# Reading the interface of a minibinder for FliS

The surface this binder covers is mostly helical: a stretch of leucine, methionine and phenylalanine side chains, bordered by charged residues and extending onto a short helix near the N-terminus. It belongs to FliS, a flagellar secretion chaperone from Desulfobulbaceae. Every structure and binding effect described here is computed, and none has been measured.

Target sequence: MNGYTNNYLANQVNTASPEQLMLMLYDGAVRFAALAIKAIEENDPEKRATYINKTYAILSEFSATLDYDQDAQLAENLDALYSYMQQQLMNASLKNDPEPVKEVKTMLSDLRQTWAQAIEQNKQEQQPVQEVNGTTRGKHEHHPLAVAM

Starting binder, 94 residues: NDDEENAAENRRLVEQLVAAGDDPAAVVRALRATMEQAERRLGDPRLTPESREFIERTLRWSEIVLDDGDDPAFVPVMRFQAALLLQELIALNQ

A model of the two together, with the target as the first chain:
Amino acid sequence: MNGYTNNYLANQVNTASPEQLMLMLYDGAVRFAALAIKAIEENDPEKRATYINKTYAILSEFSATLDYDQDAQLAENLDALYSYMQQQLMNASLKNDPEPVKEVKTMLSDLRQTWAQAIEQNKQEQQPVQEVNGTTRGKHEHHPLAVAM
Amino acid sequence: NDDEENAAENRRLVEQLVAAGDDPAAVVRALRATMEQAERRLGDPRLTPESREFIERTLRWSEIVLDDGDDPAFVPVMRFQAALLLQELIALNQ
């Protein structure tokens, strides 16, 4: 009885994936950066602080989830990139200047695109290569997604 | 008993999330209710360290976006956060 109910319930929510959540969190960070830019341009310091802090918090969580054991050099490079973005957010707050936030927004958008491409490539490598003439890649030594997740 | 109460709450939360569709206010209510149940279950000794870490991380992500839940742009991420928490809560009752 409970086993049937739990399986049915699990199926109702089983479409969510951690990879898709990560991309949506990047989209959220880009949105928060855009709202911070708008708050600066509208001279709304309360909203400026709110949205700079939310963008900053997402970057802190991205740093905290880095897996140095997968690829220490990539993890170090990503951590440095996230730290640079956080420094720019603080500069924007101190100077009431939207330009450093625009730079962060662009960098987040570029990273999002990179991860989306990595997710798509990872799917292709995991699926049987039925319509490609006999060639499988067979190498998975460098999976940047595993570092960031 | 507690297992029956938690199973009934899991069913209620899944039904609430499905019924919310893409309505921002309803999705916010569903995510908040799911977060409350997940927080109550964090002390359960049956949680593996991996599942506890995942729940705690997902709760932190949810707190960041929840106050902006009236913005439709956050509806997809809030739905996925609730769904992932519910996957863990359902597994905990098995």

The binder meets the target with helices 1, 3 and 4 and the loop between the last two. Each step mutates the parent, meaning the best design so far, and is judged against it.

## Helix 4 and its neighbours

What happens with Phe80Thr, which shrinks a helix 4 residue lying against the target's Ala16, Gln20 and Met24? Predicted binding is much stronger, and this design becomes the parent. The threonine keeps Met24 and meets the target's Leu21 in place of Ala16 and Gln20. A compact side chain probably lets the helix settle better against this nonpolar patch.

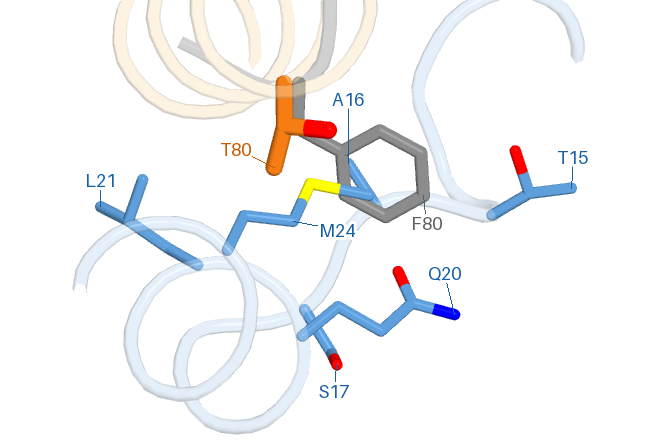
Phe80Thr near the target's Ala16, Gln20, Leu21 and Met24, with the old side chain gray, the new one orange and target residues blue. The close-ups each come from a single predicted structure, whose polar contacts are dashed; the description keeps to bonds found in a majority of the models.

How about Phe74Asn with Gln87Arg? The binder's Phe74 rests on the target's Gly28, Arg31 and Phe32, while Gln87 hydrogen-bonds to the target backbone at Val13 and Ala16. Predicted affinity falls sharply. Asn74 only grazes Arg31, Arg87 keeps the bond to Ala16 but not to Val13, and the binder's Asp68 loses its hydrogen bond to the target's Tyr51. Uncovering the nonpolar patch is a likely cost, though either mutation could contribute.

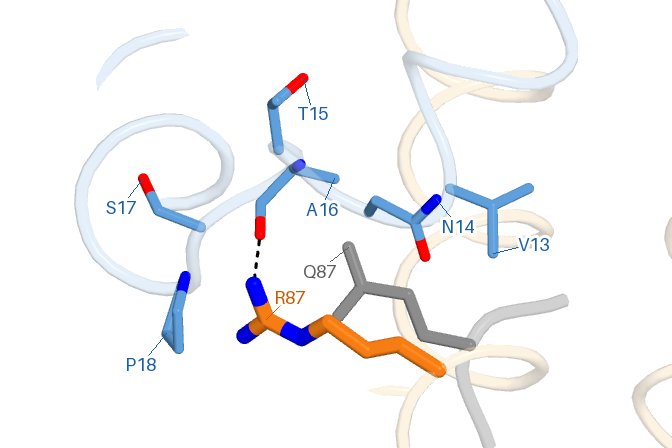
Gln87Arg beside the target's Val13, Asn14, Thr15 and Ala16.

Can the binder take the conservative swaps Arg11Lys, Ile64Leu, Phe74Tyr and Thr80Ser together? On the target, Arg11 touches Leu9, Ile64 touches Ala57 and Ile58, Phe74 covers Gly28, Arg31 and Phe32, and Thr80 meets Leu21 and Met24. The set is predicted to be severely damaging. No reliable bound arrangement emerges, so there are no new contacts to inspect and no single swap to blame.

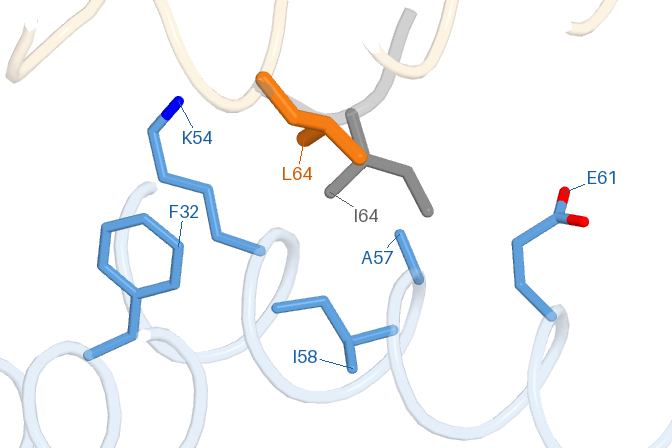
Ile64Leu near the target's Phe32, Lys54, Ala57 and Ile58.

## Helix 3 and the adjoining loop

What if Arg11Lys is paired with Trp61Phe? The binder's Arg11 lies on the target's Leu9, and Trp61 on its Leu25, Glu61 and Thr65. Predicted binding is stronger, and the pair is carried forward. Lys11 keeps the Leu9 contact, while Phe61 trades Thr65 for the target's Ile58 and Phe62. The smaller ring may sit better among these hydrophobic residues, although its effect is not separated from the lysine's.

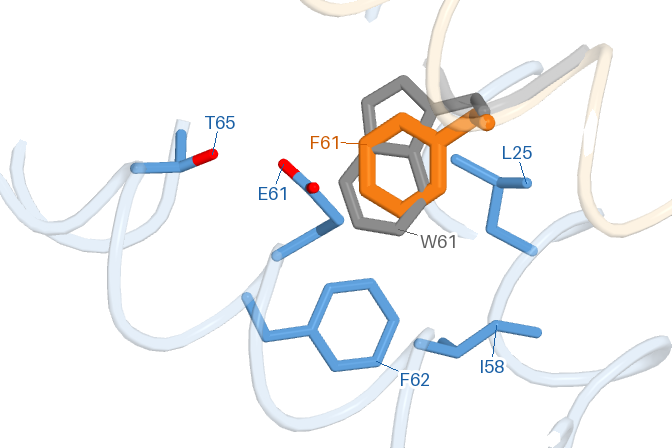
Trp61Phe among the target's Leu25, Ile58, Glu61, Phe62 and Thr65.

What does Arg60Gly do, given that this binder arginine leans on the target's Glu61 and forms a salt bridge with it? It is expected to hurt badly, and the complex can no longer be placed with confidence. Glycine gives up both the charge pair and the packing, and it may also loosen the helix.

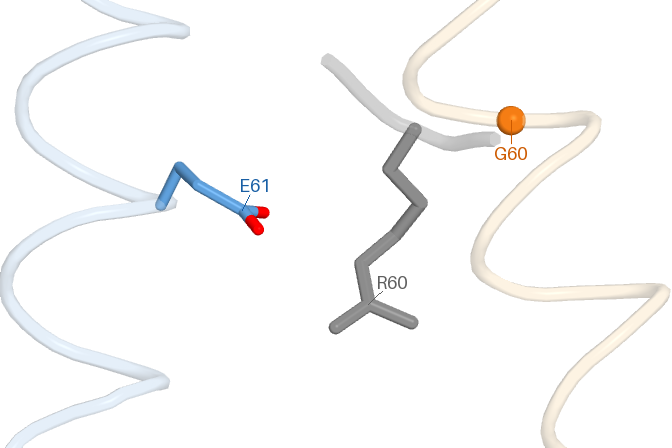
Arg60Gly opposite the target's Glu61.

How do Glu50Gln, Ser51Asp, Asp71Val and Gln81Phe fare as a group? The first two positions make no lasting contact, Asp71 forms a salt bridge with the target's Arg31, and Gln81 touches its Leu21. The design ranks far worse. Phe81 adds the target's Leu25, but Val71 hardly reaches Arg31, and the binder's Phe54 comes off the target's Pro18. Losing the salt bridge is one plausible cause, since valine offers arginine no charge to pair with.

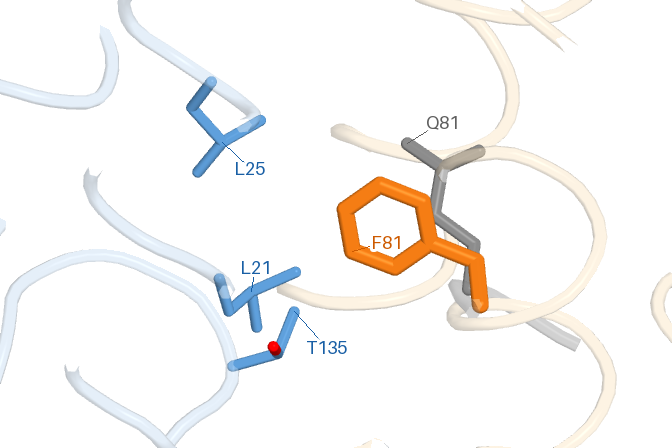
Gln81Phe near the target's Leu21, Leu25 and Thr135.

Does one carbon matter in Ile64Val? The binder's isoleucine lies against the target's Lys54, Ala57 and Ile58, and its backbone hydrogen-bonds to Lys54. Predicted affinity drops steeply. Valine keeps the same partners, yet the binder shifts: its Phe54, Phe61 and Asp68 part from the target's Pro18, Phe62 and Phe32, respectively. Isoleucine's exact shape seems to set how the whole helix is seated.

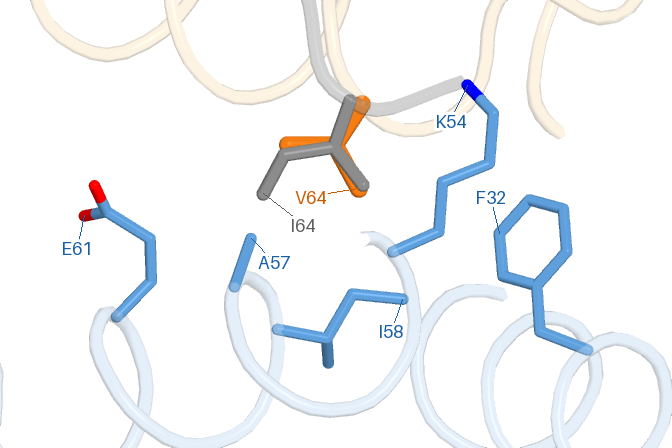
Ile64Val against the target's Lys54, Ala57 and Ile58.

## The rim and the hydrophobic patches

What comes of combining Val14Trp, Phe61Met, Asp71Glu and Pro76Leu? On the target, Val14 touches Leu9, Gln12 and Val13, and Phe61 sits among Leu25, Ile58, Glu61 and Phe62. Asp71 pairs with Arg31, and Pro76 rests on Met24. Predicted binding is much weaker. Trp14 loses Val13 and Met61 loses Ile58 and Phe62, while Glu71 keeps the salt bridge and Leu76 adds the target's Asn14 and Thr15. The binder moves, and its Asp68 lets go of the target's Tyr51 and Lys54. The added bulk may push it away from its better contacts.

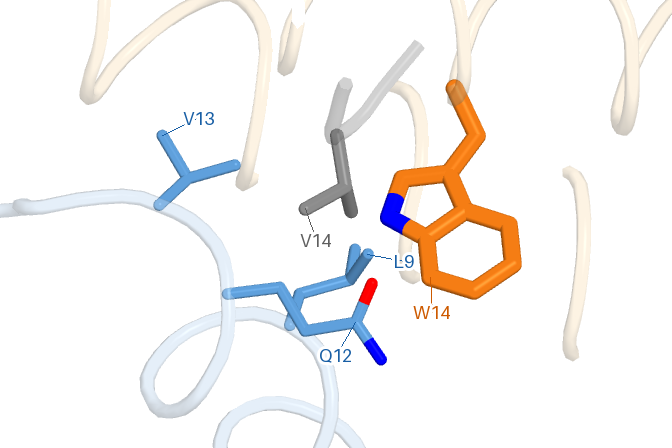
Val14Trp beside the target's Leu9, Gln12 and Val13.

Where do Phe74His and Ile90Val leave the design, when the old residues cover the target's Gly28, Arg31 and Phe32 in one case and Leu9 in the other? They are predicted to be highly damaging. His74 loses Gly28, Val90 keeps Leu9 and adds the target's Asn6, and the binder's Asp68 separates from the target's Phe32 and Tyr51. Glycine leaves a flat opening on a helix, which a smaller, more polar ring probably covers less well, but the valine may share the blame.

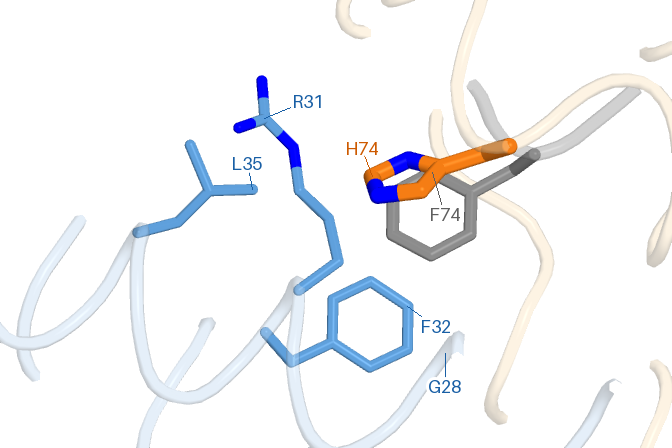
Phe74His over the target's Gly28, Arg31, Phe32 and Leu35.

What about Pro76Tyr and Glu88Tyr, replacing a proline on the target's Met24 and a glutamate with no regular partner? Together they are expected to hurt greatly. Tyr76 still touches just Met24 and Tyr88 finds no stable contact, while the binder's Phe54 and Phe61 leave the target's Pro18 and Phe62. The local contacts do not explain this, though proline may help shape the start of helix 4.

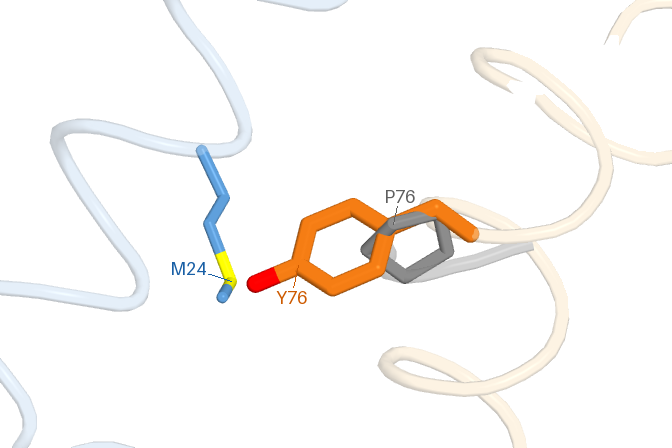
Pro76Tyr next to the target's Met24.

And Glu50Asp, which shortens a helix 3 residue that has no persistent contact with the target? It is predicted to be tolerated, ranking about level with the parent, which stays in place. Aspartate keeps the charge and likewise finds no partner, so the interface probably notices little.

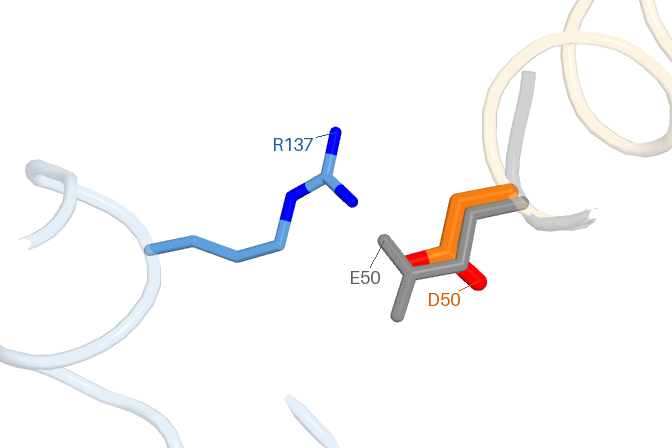
Glu50Asp with the target's Arg137.

What does Thr80Phe do in the current parent, where the threonine touches the target's Leu21 and Met24? Predicted affinity falls a long way. The ring keeps both and adds the target's Ala16, but the binder's Pro76, Val77 and Phe54 lose the target's Met24, Leu25 and Pro18, respectively. This agrees with the first step: the large ring appears to prop its neighbours off the surface.

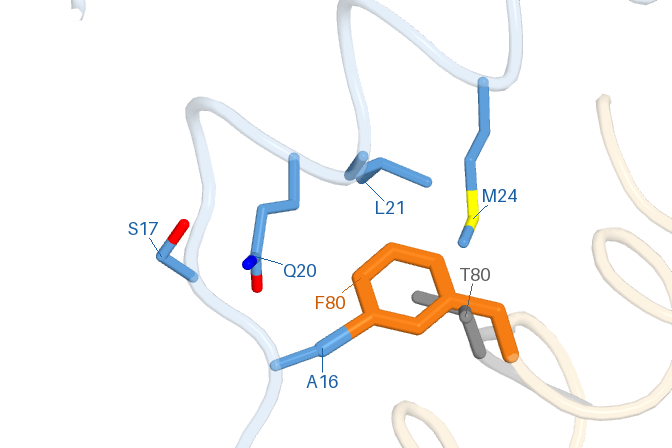
Thr80Phe among the target's Ala16, Gln20, Leu21 and Met24.

How does the interface respond to Arg57Gln, Phe61Asn, Phe74Met and Gln81Met? On the target, Arg57 touches Thr65 and Gln81 touches Leu21, while the phenylalanines occupy the patches around Leu25 and Gly28. The design ranks much worse. The binder shifts, bringing Gln57 to the target's Ala64 and Met81 to its Glu61. Asn61 hydrogen-bonds to the target's Glu61 and Ala57 backbone, Met74 keeps only Phe32, and the binder's Arg60 loses its salt bridge. New polar bonds seem a poor exchange for two buried rings.

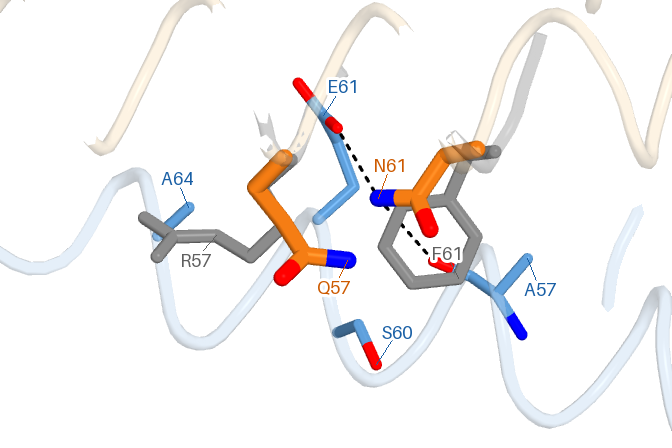
Phe61Asn and Arg57Gln near the target's Ala57, Ser60, Glu61 and Ala64, with the old binder overlaid on the new pose.

## Along helices 1, 3 and 4

What follows from Val18Leu, at a helix 1 position touching the target's Gln12? Predicted binding is essentially unchanged, and the parent is kept. Leucine touches the same glutamine and nothing more, suggesting spare room at this edge but little to gain from it.

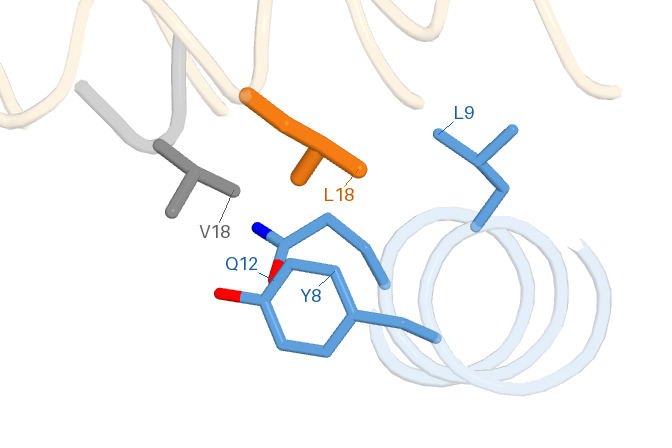
Val18Leu near the target's Tyr8, Leu9 and Gln12.

What is the effect of Phe54Gln with Glu88Tyr, given that the binder's Phe54 lies on the target's Pro18 and Glu88 has no consistent partner? Predicted binding is weaker. Neither new side chain holds a contact, though the binder's Val65 now meets the target's Phe32. Aromatic rings stack well on proline, so that loss is a reasonable suspect, but the tyrosine cannot be ruled out.

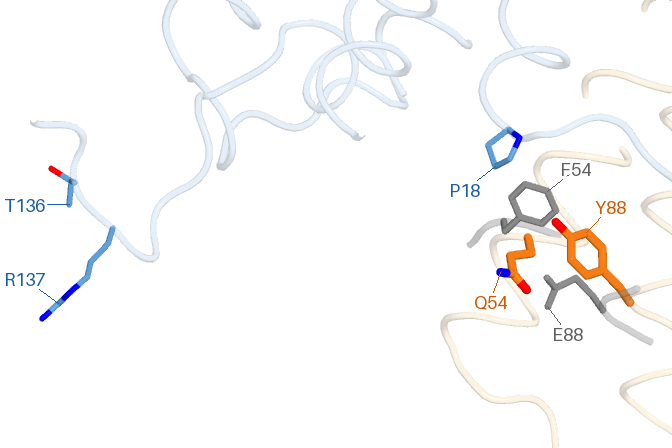
Phe54Gln and Glu88Tyr near the target's Pro18, Thr136 and Arg137.

Where does Ile64Leu with Ala83Met lead? The binder's Ile64 contacts the target's Lys54, Ala57 and Ile58, whereas Ala83 just brushes its Val13 and Ala16. Predicted affinity falls. Met83 settles onto the target's Val13, Thr15 and Ala16, but Leu64 loses Ile58, and the binder's Phe54 and Phe61 leave the target's Pro18 and Phe62. The resemblance to Ile64Val points again to isoleucine's shape, although the methionine may contribute.

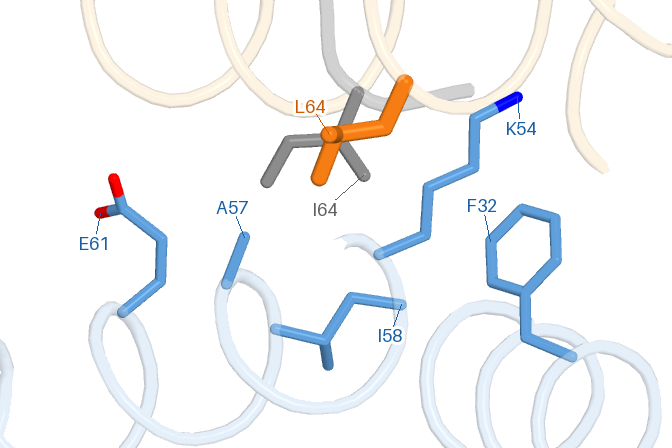
Ile64Leu beside the target's Lys54, Ala57, Ile58 and Glu61.

What happens with Val18Phe, Ala73Phe, Phe74Val and Leu86Ser? On the target, Val18 touches Gln12, Ala73 touches Arg31, Phe74 spans Gly28, Arg31 and Phe32, and Leu86 skims Val13. The combination is expected to hurt substantially. The new phenylalanines gain no partners, Ser86 still only skims Val13, and Val74 retains just Phe32. The binder's Val77 also loses the target's Leu25. A ring at position 73 apparently cannot stand in for one at 74.

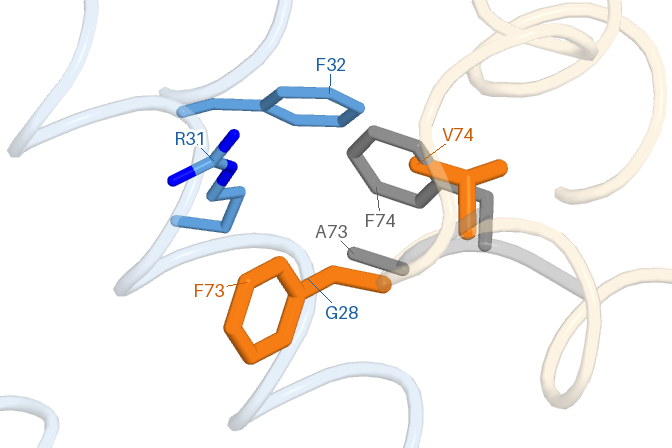
Phe74Val and Ala73Phe facing the target's Gly28, Arg31 and Phe32.

How do Lys11Arg, Glu56Gly, Arg57Glu and Gln81Met work together? The binder's Lys11, Arg57 and Gln81 touch the target's Leu9, Thr65 and Leu21, respectively, and Glu56 has no lasting contact. The set is predicted to be advantageous and is carried forward. Each position keeps the same partner, and Gly56 still has none, so the contacts do not explain the gain. Methionine may suit Leu21 better than polar glutamine does, but no mutation can be credited alone.

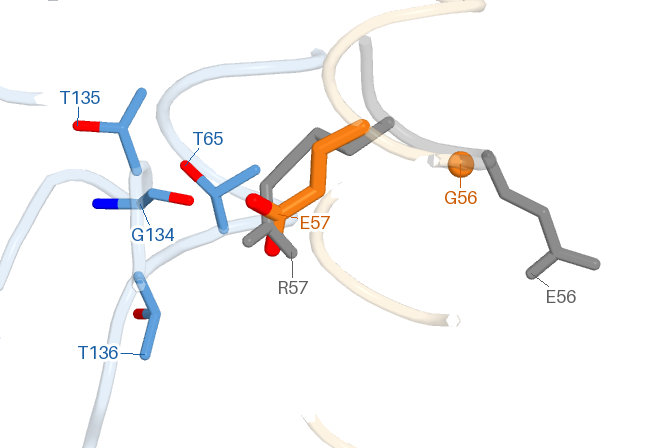
Arg57Glu and Glu56Gly near the target's Thr65, Gly134, Thr135 and Thr136.

## What the FliS surface asks for

That last design is the best overall and ranks far better than the start, with a confidently predicted interface. It carries Glu56Gly, Arg57Glu, Trp61Phe, Phe80Thr and Gln81Met, with position 11 back to arginine.

Final binder: NDDEENAAENRRLVEQLVAAGDDPAAVVRALRATMEQAERRLGDPRLTPESREFIGETLRFSEIVLDDGDDPAFVPVMRTMAALLLQELIALNQ

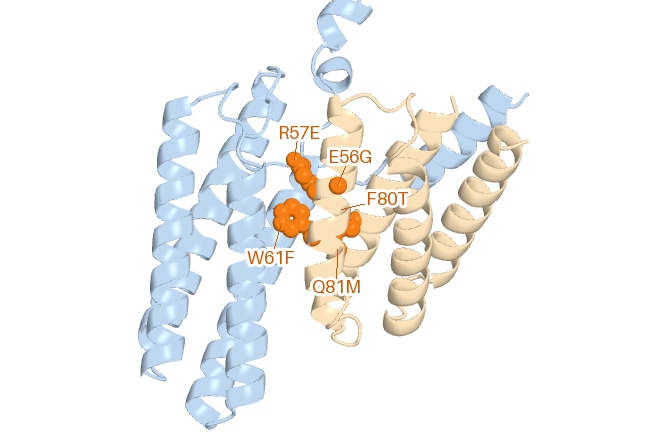
The final complex, with the target pale blue, the binder pale orange and side chains that differ from the start shown as orange spheres.

The predictions favor a closely fitted hydrophobic centre. The clearest cases, each tested alone, are binder position 80, where compact threonine suits the target's Leu21 and Met24, and position 64, where isoleucine suits its Ala57 and Ile58. Combined mutations also support phenylalanine at binder positions 61, 74 and 54, facing the target's Leu25 and Phe62, its Gly28 and Phe32, and its Pro18, respectively. Methionine at 81 fits this picture on weaker evidence.

Around that centre they favor complementary charges, above all the binder's Arg60 against the target's Glu61. The best design also keeps Asp68 at the target's Tyr51 and Lys54, Asp71 at its Arg31, and Gln87 at its backbone around Val13 and Ala16. Binder positions 18 and 50 accept conservative changes.

The predictions argue against a bulky ring at binder position 80, reshaping Ile64 and removing the Arg60 side chain. Every design that replaces Phe74 also ranks far worse, though always alongside other mutations. On this surface, a side chain that gains contacts of its own can still lower predicted affinity if it unseats its neighbours.